Mutating an antibody Fv against a CdiI immunity domain protein

The target was a CdiI immunity protein domain-containing protein from Intrasporangium. The binder, an antibody Fv, met it at a site made of short helical stretches and loops, including the proline-rich C-terminal tail.

Target sequence: MEYVPVVDRPPGPRISREPLDQYPYLRGLSLDWLDRYDESALDEVDEFLRSHREGIDRESAGHDLSVYLCNWVVVNVEAAYWVLDQFGTCYVELGDVQLDPYRHVVQCIADRRPVARRFVLQAWKLEPPGLV

Starting binder: VH: DVQLQESGPSLVKPSQTLSLTCSVTGDSISNRFWSWIRKFPGNRLEYMGYVNRKGITWYNPSLKSRISITRDTSKNQYYLDLNSVTTEDTATYYCANKSLEYWGQGTLVTVSA VL: DIVLTQSPATLSVTPGNSVSLSCRASQSIENRLHWYQQKSHESPRLLIKFANQLESGIPSRFSGSGSGTDFTLSINSVETEDFGMYFCQQSYDRPPTFGGGTKLEIK

Folding the sequences together gives this model.
């Protein structure tokens, strides 16, 4: 799981402490946990990762699940927020780092390994002083 | 400036539910995570739980499902319910934000027959 | 649960002298250790966050140090308003937990 330093960014990005509902691929799979952000939903994510699912588009599932995990962090880690930059890129900031779980999540889909609780434990430990 | 104020009964009988209110001014409760802490006789502090911006809660396992934290965003208040109390629940109760930077004044609740 | 052990339980000091208060964690908590002061009939007040970051409005005679398991709050030249209880608190893992406190008293 990769966390990258925040670099200089253009003035005036938009921020949001609300989840982004951008899971078009996963919504097509009729997963009932996509609108839950409690801790039980993390078990559902890890069960999804362990299950044998034929025909899963790993890139689309990886993207959407990465957005879901970032949303979970924004909802449950007080210092975390979405940043929408001027180029249309969305990412979550937490202290001096950006959350970028995509490559790790795609690998965990390929390996059918759980990722969700480890990812959120790291986010909780990264929570900085201040706005909380 | 954010300010918090606890209110509720100072005396509760064993087996009943302890119910407290935290009134918040200076910010919307929708913008932060909010918590309850208690201090027992003898200066032992316990973090009881918190509620996030979406109303999702986390509770200290020591309270064994006896605890409920709820909010009313229209009144800018959040609440503690602790059911099935015993004399061991006698403490000063504080509301605070989740990371404990802003605290209420505290209210002593005595559980006695 | 992560246990925080504060020592000494009581520390008597003459104003003008310097003191150090200890907090030891039962496992590494990195820098996720915070210090609070509580005077009689008051709510706790945050002094130091993340082991060594002085909270805005707190006098510079307060400082914090340490990481991992061993942490220290130092007060240089104690003043009469500094007497009271001092608690450490960890935010490394849930539940957040507190030390048992150190009472700082005159003499």
């Amino acid at each position: 799981m990769e966390y990258v330093p925040v670099v200089d960014r253009p003035p005036g990005p938009r921020i949001s402490r609300e989840p982004l509902d951008q899971y078009p691929y996963l919504r097509g799979l009729s997963l009932d946990w996509l609108d839950r952000y409690d801790e039980s939903a993390l078990d559902e994510v890890d069960e999804f990762l362990r299950s044998h699912r034929e025909g899963i588009d790993r890139e689309s599932a990886g993207h959407d699940l990465s957005v879901y995990l970032c949303n979970w962090v924004v909802v449950n880690v007080e210092a975390a927020y979405w940043v929408l930059d001027q180029f249309g890129t969305c990412y979550v900031e937490l202290g001096d780092v950006q959350l970028d779980p995509y490559r790790h999540v795609v690998q965990c889909i390929a390996d059918r390994r759980p990722v969700a609780r480890r990812f959120v434990l790291q986010a909780w430990k990264l929570e900085p002083p201040g706005l909380v | 400036d954010v300010q918090l104020q606890e209110s509720g009964p100072s005396l509760v009988k064993p087996s009943q539910t302890l119910s407290l209110t935290c009134s918040v001014t200076g910010d919307s409760i929708s913008n932060r995570f909010w918590s309850w802490i208690r201090k027992f006789p003898g200066n032992r502090l316990e973090y009881m739980g918190y509620v996030n911006r979406k109303g999702i809660t986390w509770y200290n396992p020591s309270l064994k499902s006896r605890i409920s934290i709820t909010r009313d965003t229209s009144k800018n208040q959040y609440y503690l319910d602790l059911n099935s109390v015993t004399t061991e629940d006698t403490a000063t109760y504080y509301c605070a934000n989740k990371s404990l930077e802003y605290w209420g004044q505290g209210t002593l609740v005595t559980v006695s027959a | 649960d992560i246990v925080l052990t504060q020592s000494p339980a009581t520390l008597s000091v003459t104003p003008g002298n310097s003191v150090s208060l200890s907090c030891r964690a039962s496992q590494s908590i990195e820098n996720r250790l915070h210090w609070y002061q509580q005077k009689s009939h008051e709510s706790p007040r945050l002094l130091i966050k993340f082991a060594n970051q002085l909270e805005s409005g707190i006098p510079s005679r307060f400082s914090g140090s340490g990481s991992g398991t061993d942490f220290t709050l130092s007060i240089n030249s104690v003043e009469t308003e500094d007497f009271g209880m001092y608690f450490c608190q960890q935010s490394y893992d849930r539940p957040p937990t507190f030390g048992g406190g150190t009472k700082l008293e005159i003499k």

All structures and binding effects described here were computed, and none was measured in a laboratory. Numbering runs sequentially along each chain, without an antibody numbering scheme. Residues labelled heavy or light belong to the binder. Each mutant was built on and compared with the best design so far, called the working design.

1. Heavy Ser99, in CDR-H3, had no lasting contact with the target and was changed to Asp. The mutant's predicted grip was about the same as before, so Ser stayed. Asp99 lay against target Gly130 and Leu131 and hydrogen bonded to the backbone of Leu131 and Val132, but it also sat near target Glu78 and Glu127. Repulsion between the acids may have cancelled the gains.

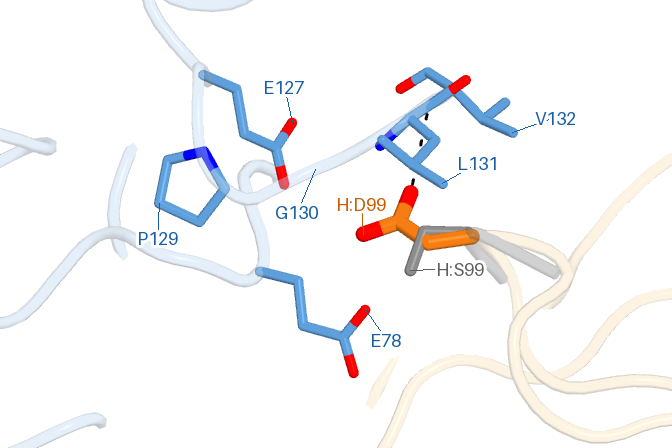
Heavy Ser99 to Asp, with the old side chain gray, the new one orange, and target residues including Glu78, Glu127, Leu131 and Val132 blue. Only one of the repeated predictions is pictured each time, with dashes for its possible hydrogen bonds; only those that persist from model to model count as bonds in the text.

2. Light Phe50, in CDR-L2, rested on target Pro128 and Pro129 and was changed to Ala. Predicted binding improved, and this mutant became the working design. Ala50 touched only Pro129, which light Arg32 now reached as well. Removing the ring probably let the tail settle more comfortably against the light chain.

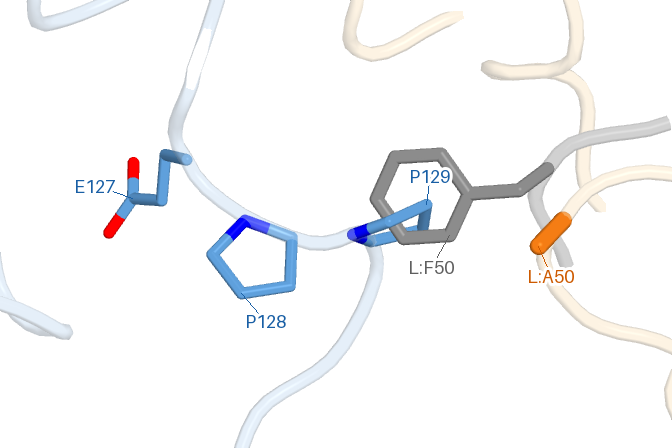
Light Phe50 to Ala, beside target Glu127, Pro128 and Pro129.

3. Light Arg32, in CDR-L1, hydrogen bonded to the backbone of target Lys125 and Glu127 and leaned on Pro129. When it was changed to Phe, computed binding was greatly weakened, and Arg was retained. Phe32 merely rested against Lys125. A phenyl ring cannot donate hydrogen bonds to backbone carbonyls, which likely explained the loss.

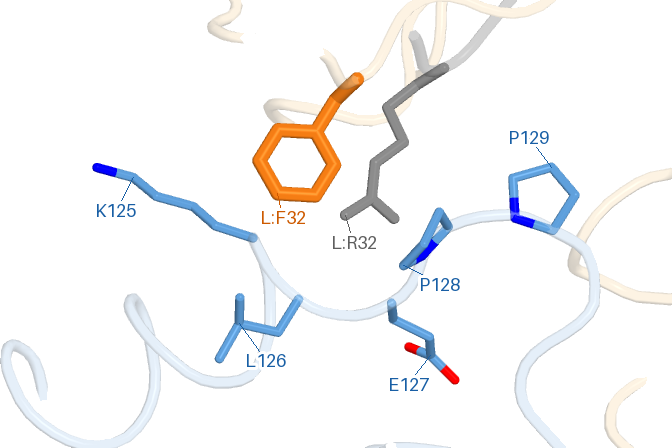
Light Arg32 to Phe, with the target stretch from Lys125 to Pro129.

4. Light Ala50, in contact with target Pro129, was changed to Arg. The modelled grip was looser, so Ala stayed. Arg50 still touched Pro129 and found no new partner. Since Ala had outperformed both Phe and Arg, the position appeared to suit a small side chain.

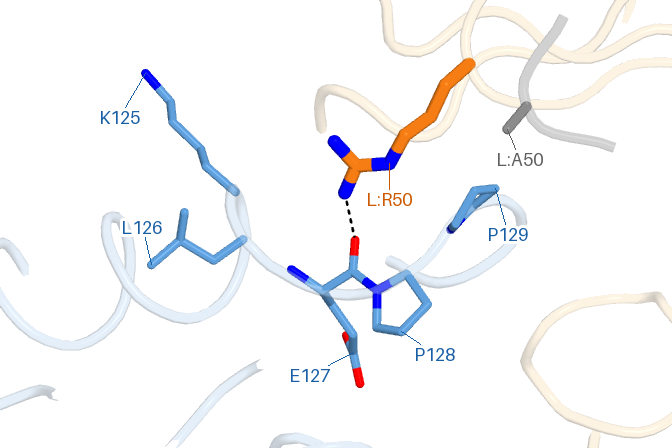
Light Ala50 to Arg, with target Lys125 through Pro129.

5. Heavy Phe33, in CDR-H1, lay against target Asn76, Val77 and Glu78, and its backbone hydrogen bonded to Glu78. It was changed to His. Predicted binding fell sharply, and the mutation was dropped. The mutant could not be placed reliably on the target, so its contacts were unknown. A smaller, more polar ring may have been a poor match for the surface Phe covered.

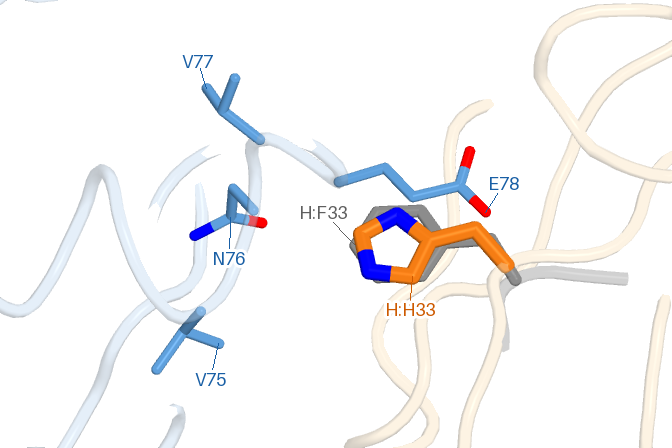
Heavy Phe33 to His, by target Val75, Asn76, Val77 and Glu78.

6. This mutant combined heavy Asn52 to Glu, in CDR-H2, with light Arg32 to Pro. Asn52 had hydrogen bonded to target Asn76 and the Val75 backbone, while Arg32 held the backbone of target Lys125 and Glu127. When both were introduced, predicted binding was severely weakened, and neither was kept. No dependable binding arrangement emerged. Each mutation removed hydrogen bond donors, so either could have been responsible.

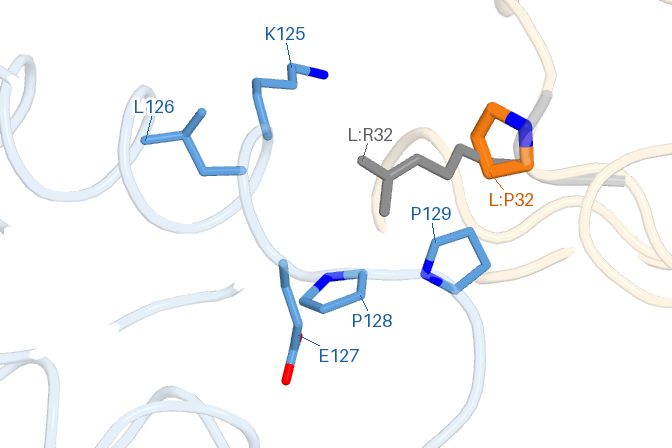
Light Arg32 to Pro, laid onto the earlier design's pose, with target Lys125 through Pro129.

7. Heavy Phe33 to Asn was paired with heavy Arg53 to His. Phe33 had covered target Asn76 to Glu78. Arg53, in CDR-H2, had hydrogen bonded to the target Glu78 backbone and touched target Arg17 despite their shared charge. The predicted grip was far looser, and the pair was discarded. The mutant's position was uncertain. Two contacts with Glu78 had been disturbed at once, and their effects could not be separated.

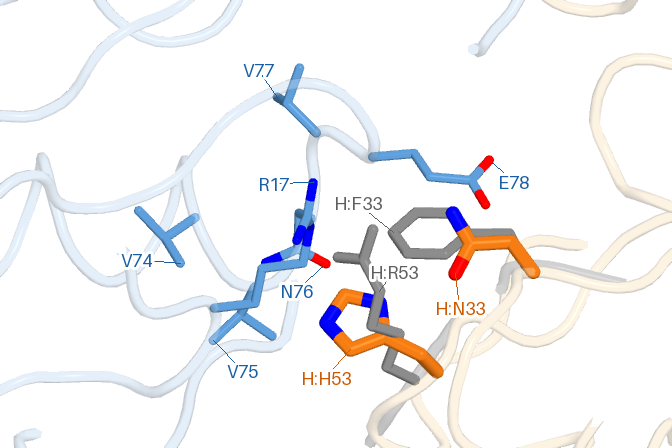
Heavy Phe33 to Asn and Arg53 to His, laid onto the earlier design's pose, near target Arg17 and Val74 through Glu78.

8. Heavy Ser99 to Asp was tried again, now with light Ala50 present and the serine just brushing target Glu78 and Leu131. Predicted binding was essentially unchanged, and Ser remained. Asp99 touched target Gly130, and heavy Lys98 gained a salt bridge to Glu78. The new acid also sat near Glu78, however, so attraction and repulsion may have balanced.

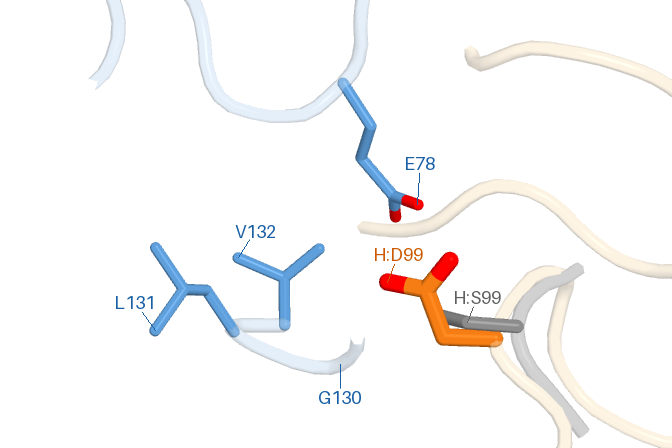
Heavy Ser99 to Asp, with target Glu78, Gly130, Leu131 and Val132.

9. Heavy Arg53 to Asn was combined with light Arg94 to Asn. Arg53 had bonded to the target Glu78 backbone, while Arg94, in CDR-L3, formed a salt bridge with target Glu39 and lay against Trp124. With both introduced, computed binding was much weaker, so both arginines stayed. No trustworthy complex was obtained. Asn lacks the reach and charge of Arg, which could have mattered at either position.

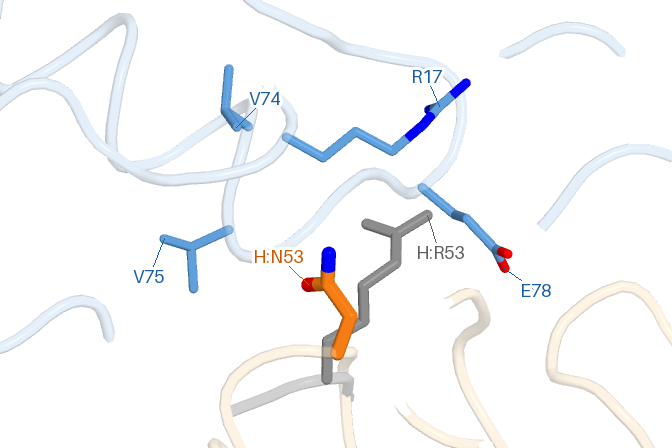
Heavy Arg53 to Asn, near target Arg17, Val74, Val75 and Glu78.

10. Heavy Glu101 to Gly, in CDR-H3, came with light His34 to Trp, in CDR-L1. Glu101 had grazed target Gly130 and Leu131, and His34 had rested on target Pro129. The modelled grip was tighter, and both mutations entered the working design. Gly101 only skimmed target Val132, and Trp34 only skimmed Pro129 and Leu131, so the contacts did not explain the gain. Removing an acid near the target's C-terminus or adding a large ring beside its nonpolar tail might have helped, but neither was tested alone.

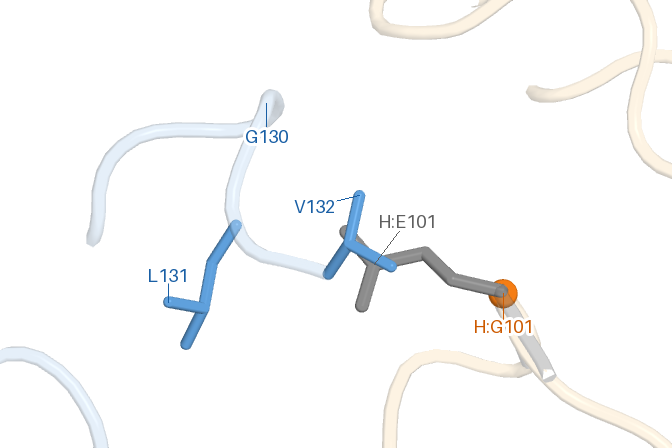
Heavy Glu101 to Gly, beside target Gly130, Leu131 and Val132.

11. Heavy Tyr102 to Met, in CDR-H3, was paired with light Tyr92 to Gln, in CDR-L3. Tyr102 had no regular partner, whereas Tyr92 lay along target Lys125. Predicted binding weakened, and both tyrosines were retained. Met102 reached target Val132 and heavy Asn97 bonded to the target Leu131 backbone, but Gln92 hardly met Lys125, which light Arg32 now leaned on. Losing the ring against the lysine may have outweighed the gains, though either mutation could have been the cause.

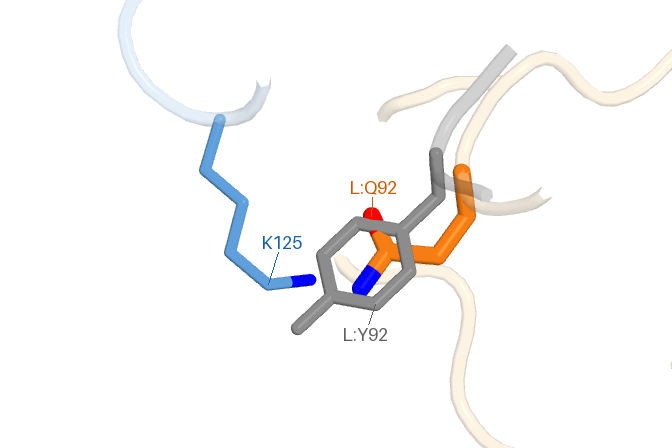
Light Tyr92 to Gln, next to target Lys125.

12. Heavy Arg53, which touched target Glu78 and bonded to its backbone while lying near target Arg17, was changed to Gly. When this was introduced alone, predicted binding was greatly weakened, so Arg stayed. The mutant had no well-defined placement. The hold on Glu78 was apparently worth more than relief from the neighbouring positive charge, although Gly may also have loosened the loop.

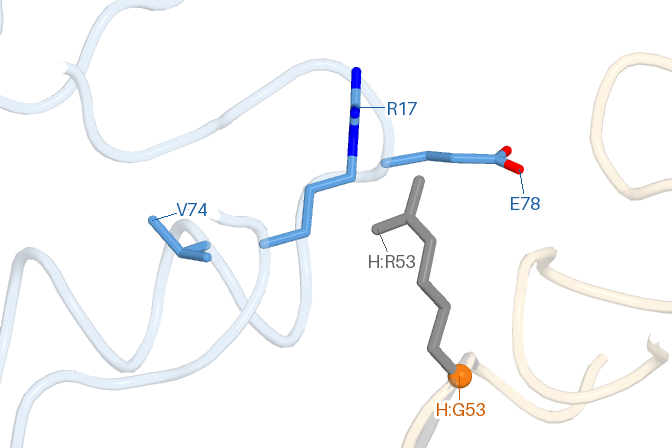
Heavy Arg53 to Gly, laid onto the earlier design's pose, with target Arg17, Val74 and Glu78.

13. Light Arg32, still bonded to the backbone of target Lys125 and Glu127 and touching Pro129, was changed to Ala. The computed grip was far looser, and the mutant was set aside. Its position on the target could not be settled. Large Phe and small Ala had now both fared badly, suggesting that the position needed arginine's hydrogen bonds more than any particular bulk.

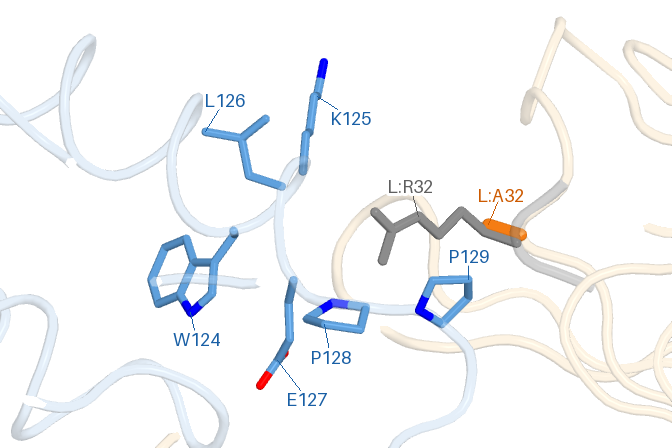
Light Arg32 to Ala, laid onto the earlier design's pose, with target Trp124 through Pro129.

14. Heavy Phe33, lying across target Asn76, Val77 and Glu78, was changed to Met. Predicted binding dropped steeply, and Phe was kept. No credible arrangement was found for the complex. Met is nonpolar but flexible, so hydrophobicity alone seemed insufficient and the flat ring's shape probably mattered.

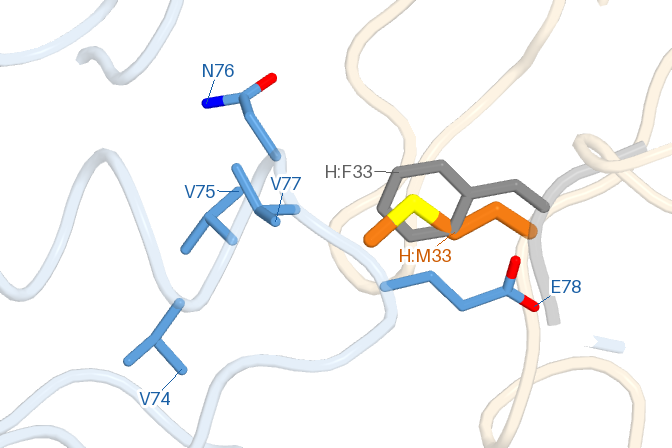
Heavy Phe33 to Met, by target Val74 through Glu78.

15. Heavy Ser99, now in faint contact with target Leu131 and Val132, was changed to Asn. With this mutation, predicted binding improved, and the mutant became the working design. Asn99 hydrogen bonded to the Leu131 backbone and rested on Val132. Light Trp34 gained a bond to the target Pro129 backbone and contact with Gly130, and light Asn31 reached Pro129, although heavy Arg53 lost its packing against target Glu78. The neutral amide probably secured the tail without the charge penalty of Asp, though Asp had been tested in earlier backgrounds.

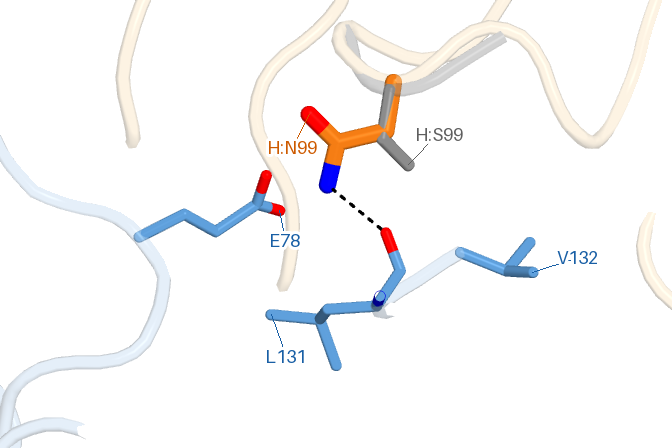
Heavy Ser99 to Asn, with target Glu78, Leu131 and Val132.

16. Heavy Phe33, still covering target Asn76 to Glu78, was changed to Tyr. The predicted grip was much looser, so Phe remained. Tyr33 kept its contacts with Asn76 and Glu78 and added hydrogen bonds to the backbone of target Val75, Asn76 and Val77. These contacts did not account for the loss. Perhaps accommodating the hydroxyl cost more than its bonds repaid.

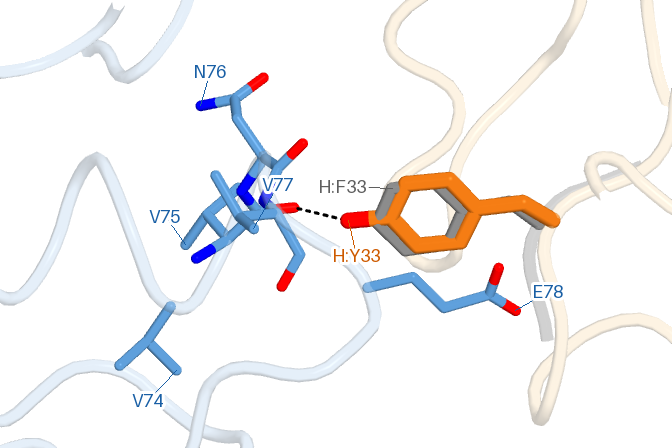
Heavy Phe33 to Tyr, by target Val74 through Glu78.

The best design overall was mutant 15, carrying heavy Ser99 to Asn, heavy Glu101 to Gly, light His34 to Trp and light Phe50 to Ala. It was predicted to bind far better than the starting design, with a confidently modelled interface.

Final binder: VH: DVQLQESGPSLVKPSQTLSLTCSVTGDSISNRFWSWIRKFPGNRLEYMGYVNRKGITWYNPSLKSRISITRDTSKNQYYLDLNSVTTEDTATYYCANKNLGYWGQGTLVTVSA VL: DIVLTQSPATLSVTPGNSVSLSCRASQSIENRLWWYQQKSHESPRLLIKAANQLESGIPSRFSGSGSGTDFTLSINSVETEDFGMYFCQQSYDRPPTFGGGTKLEIK

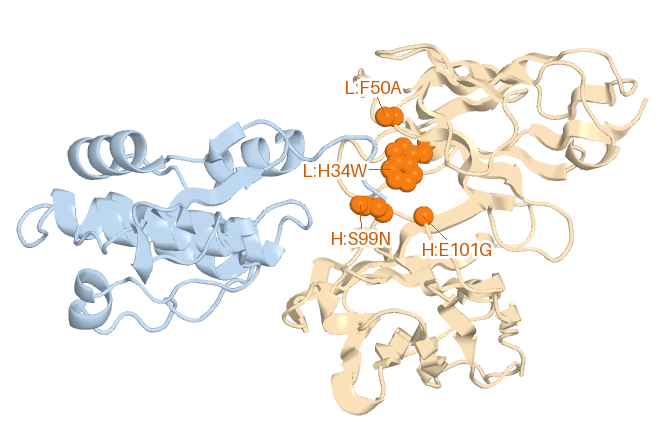
The whole final complex, with the target pale blue, the binder pale orange, and side chains that differ from the start as orange spheres.

The predictions favored keeping three anchors: Phe at heavy 33 against target Asn76 to Glu78, Arg at heavy 53 for the target Glu78 backbone, and Arg at light 32 for the backbone of target Lys125 and Glu127. Heavy Asn52, light Tyr92 and light Arg94 also looked worth keeping, though they were changed only in pairs. Heavy Lys54 and Lys98, which formed salt bridges with target Glu18 and Glu127, were never varied.

The predicted gains came along the target's tail, Pro128 to Val132. It favored a small side chain at light 50, a neutral amide at heavy 99, and Trp at light 34 together with Gly at heavy 101. An acid at heavy 99 brought no net benefit. The changes to avoid were bulk at light 50, loss of the anchoring arginines, and even close substitutes for heavy Phe33.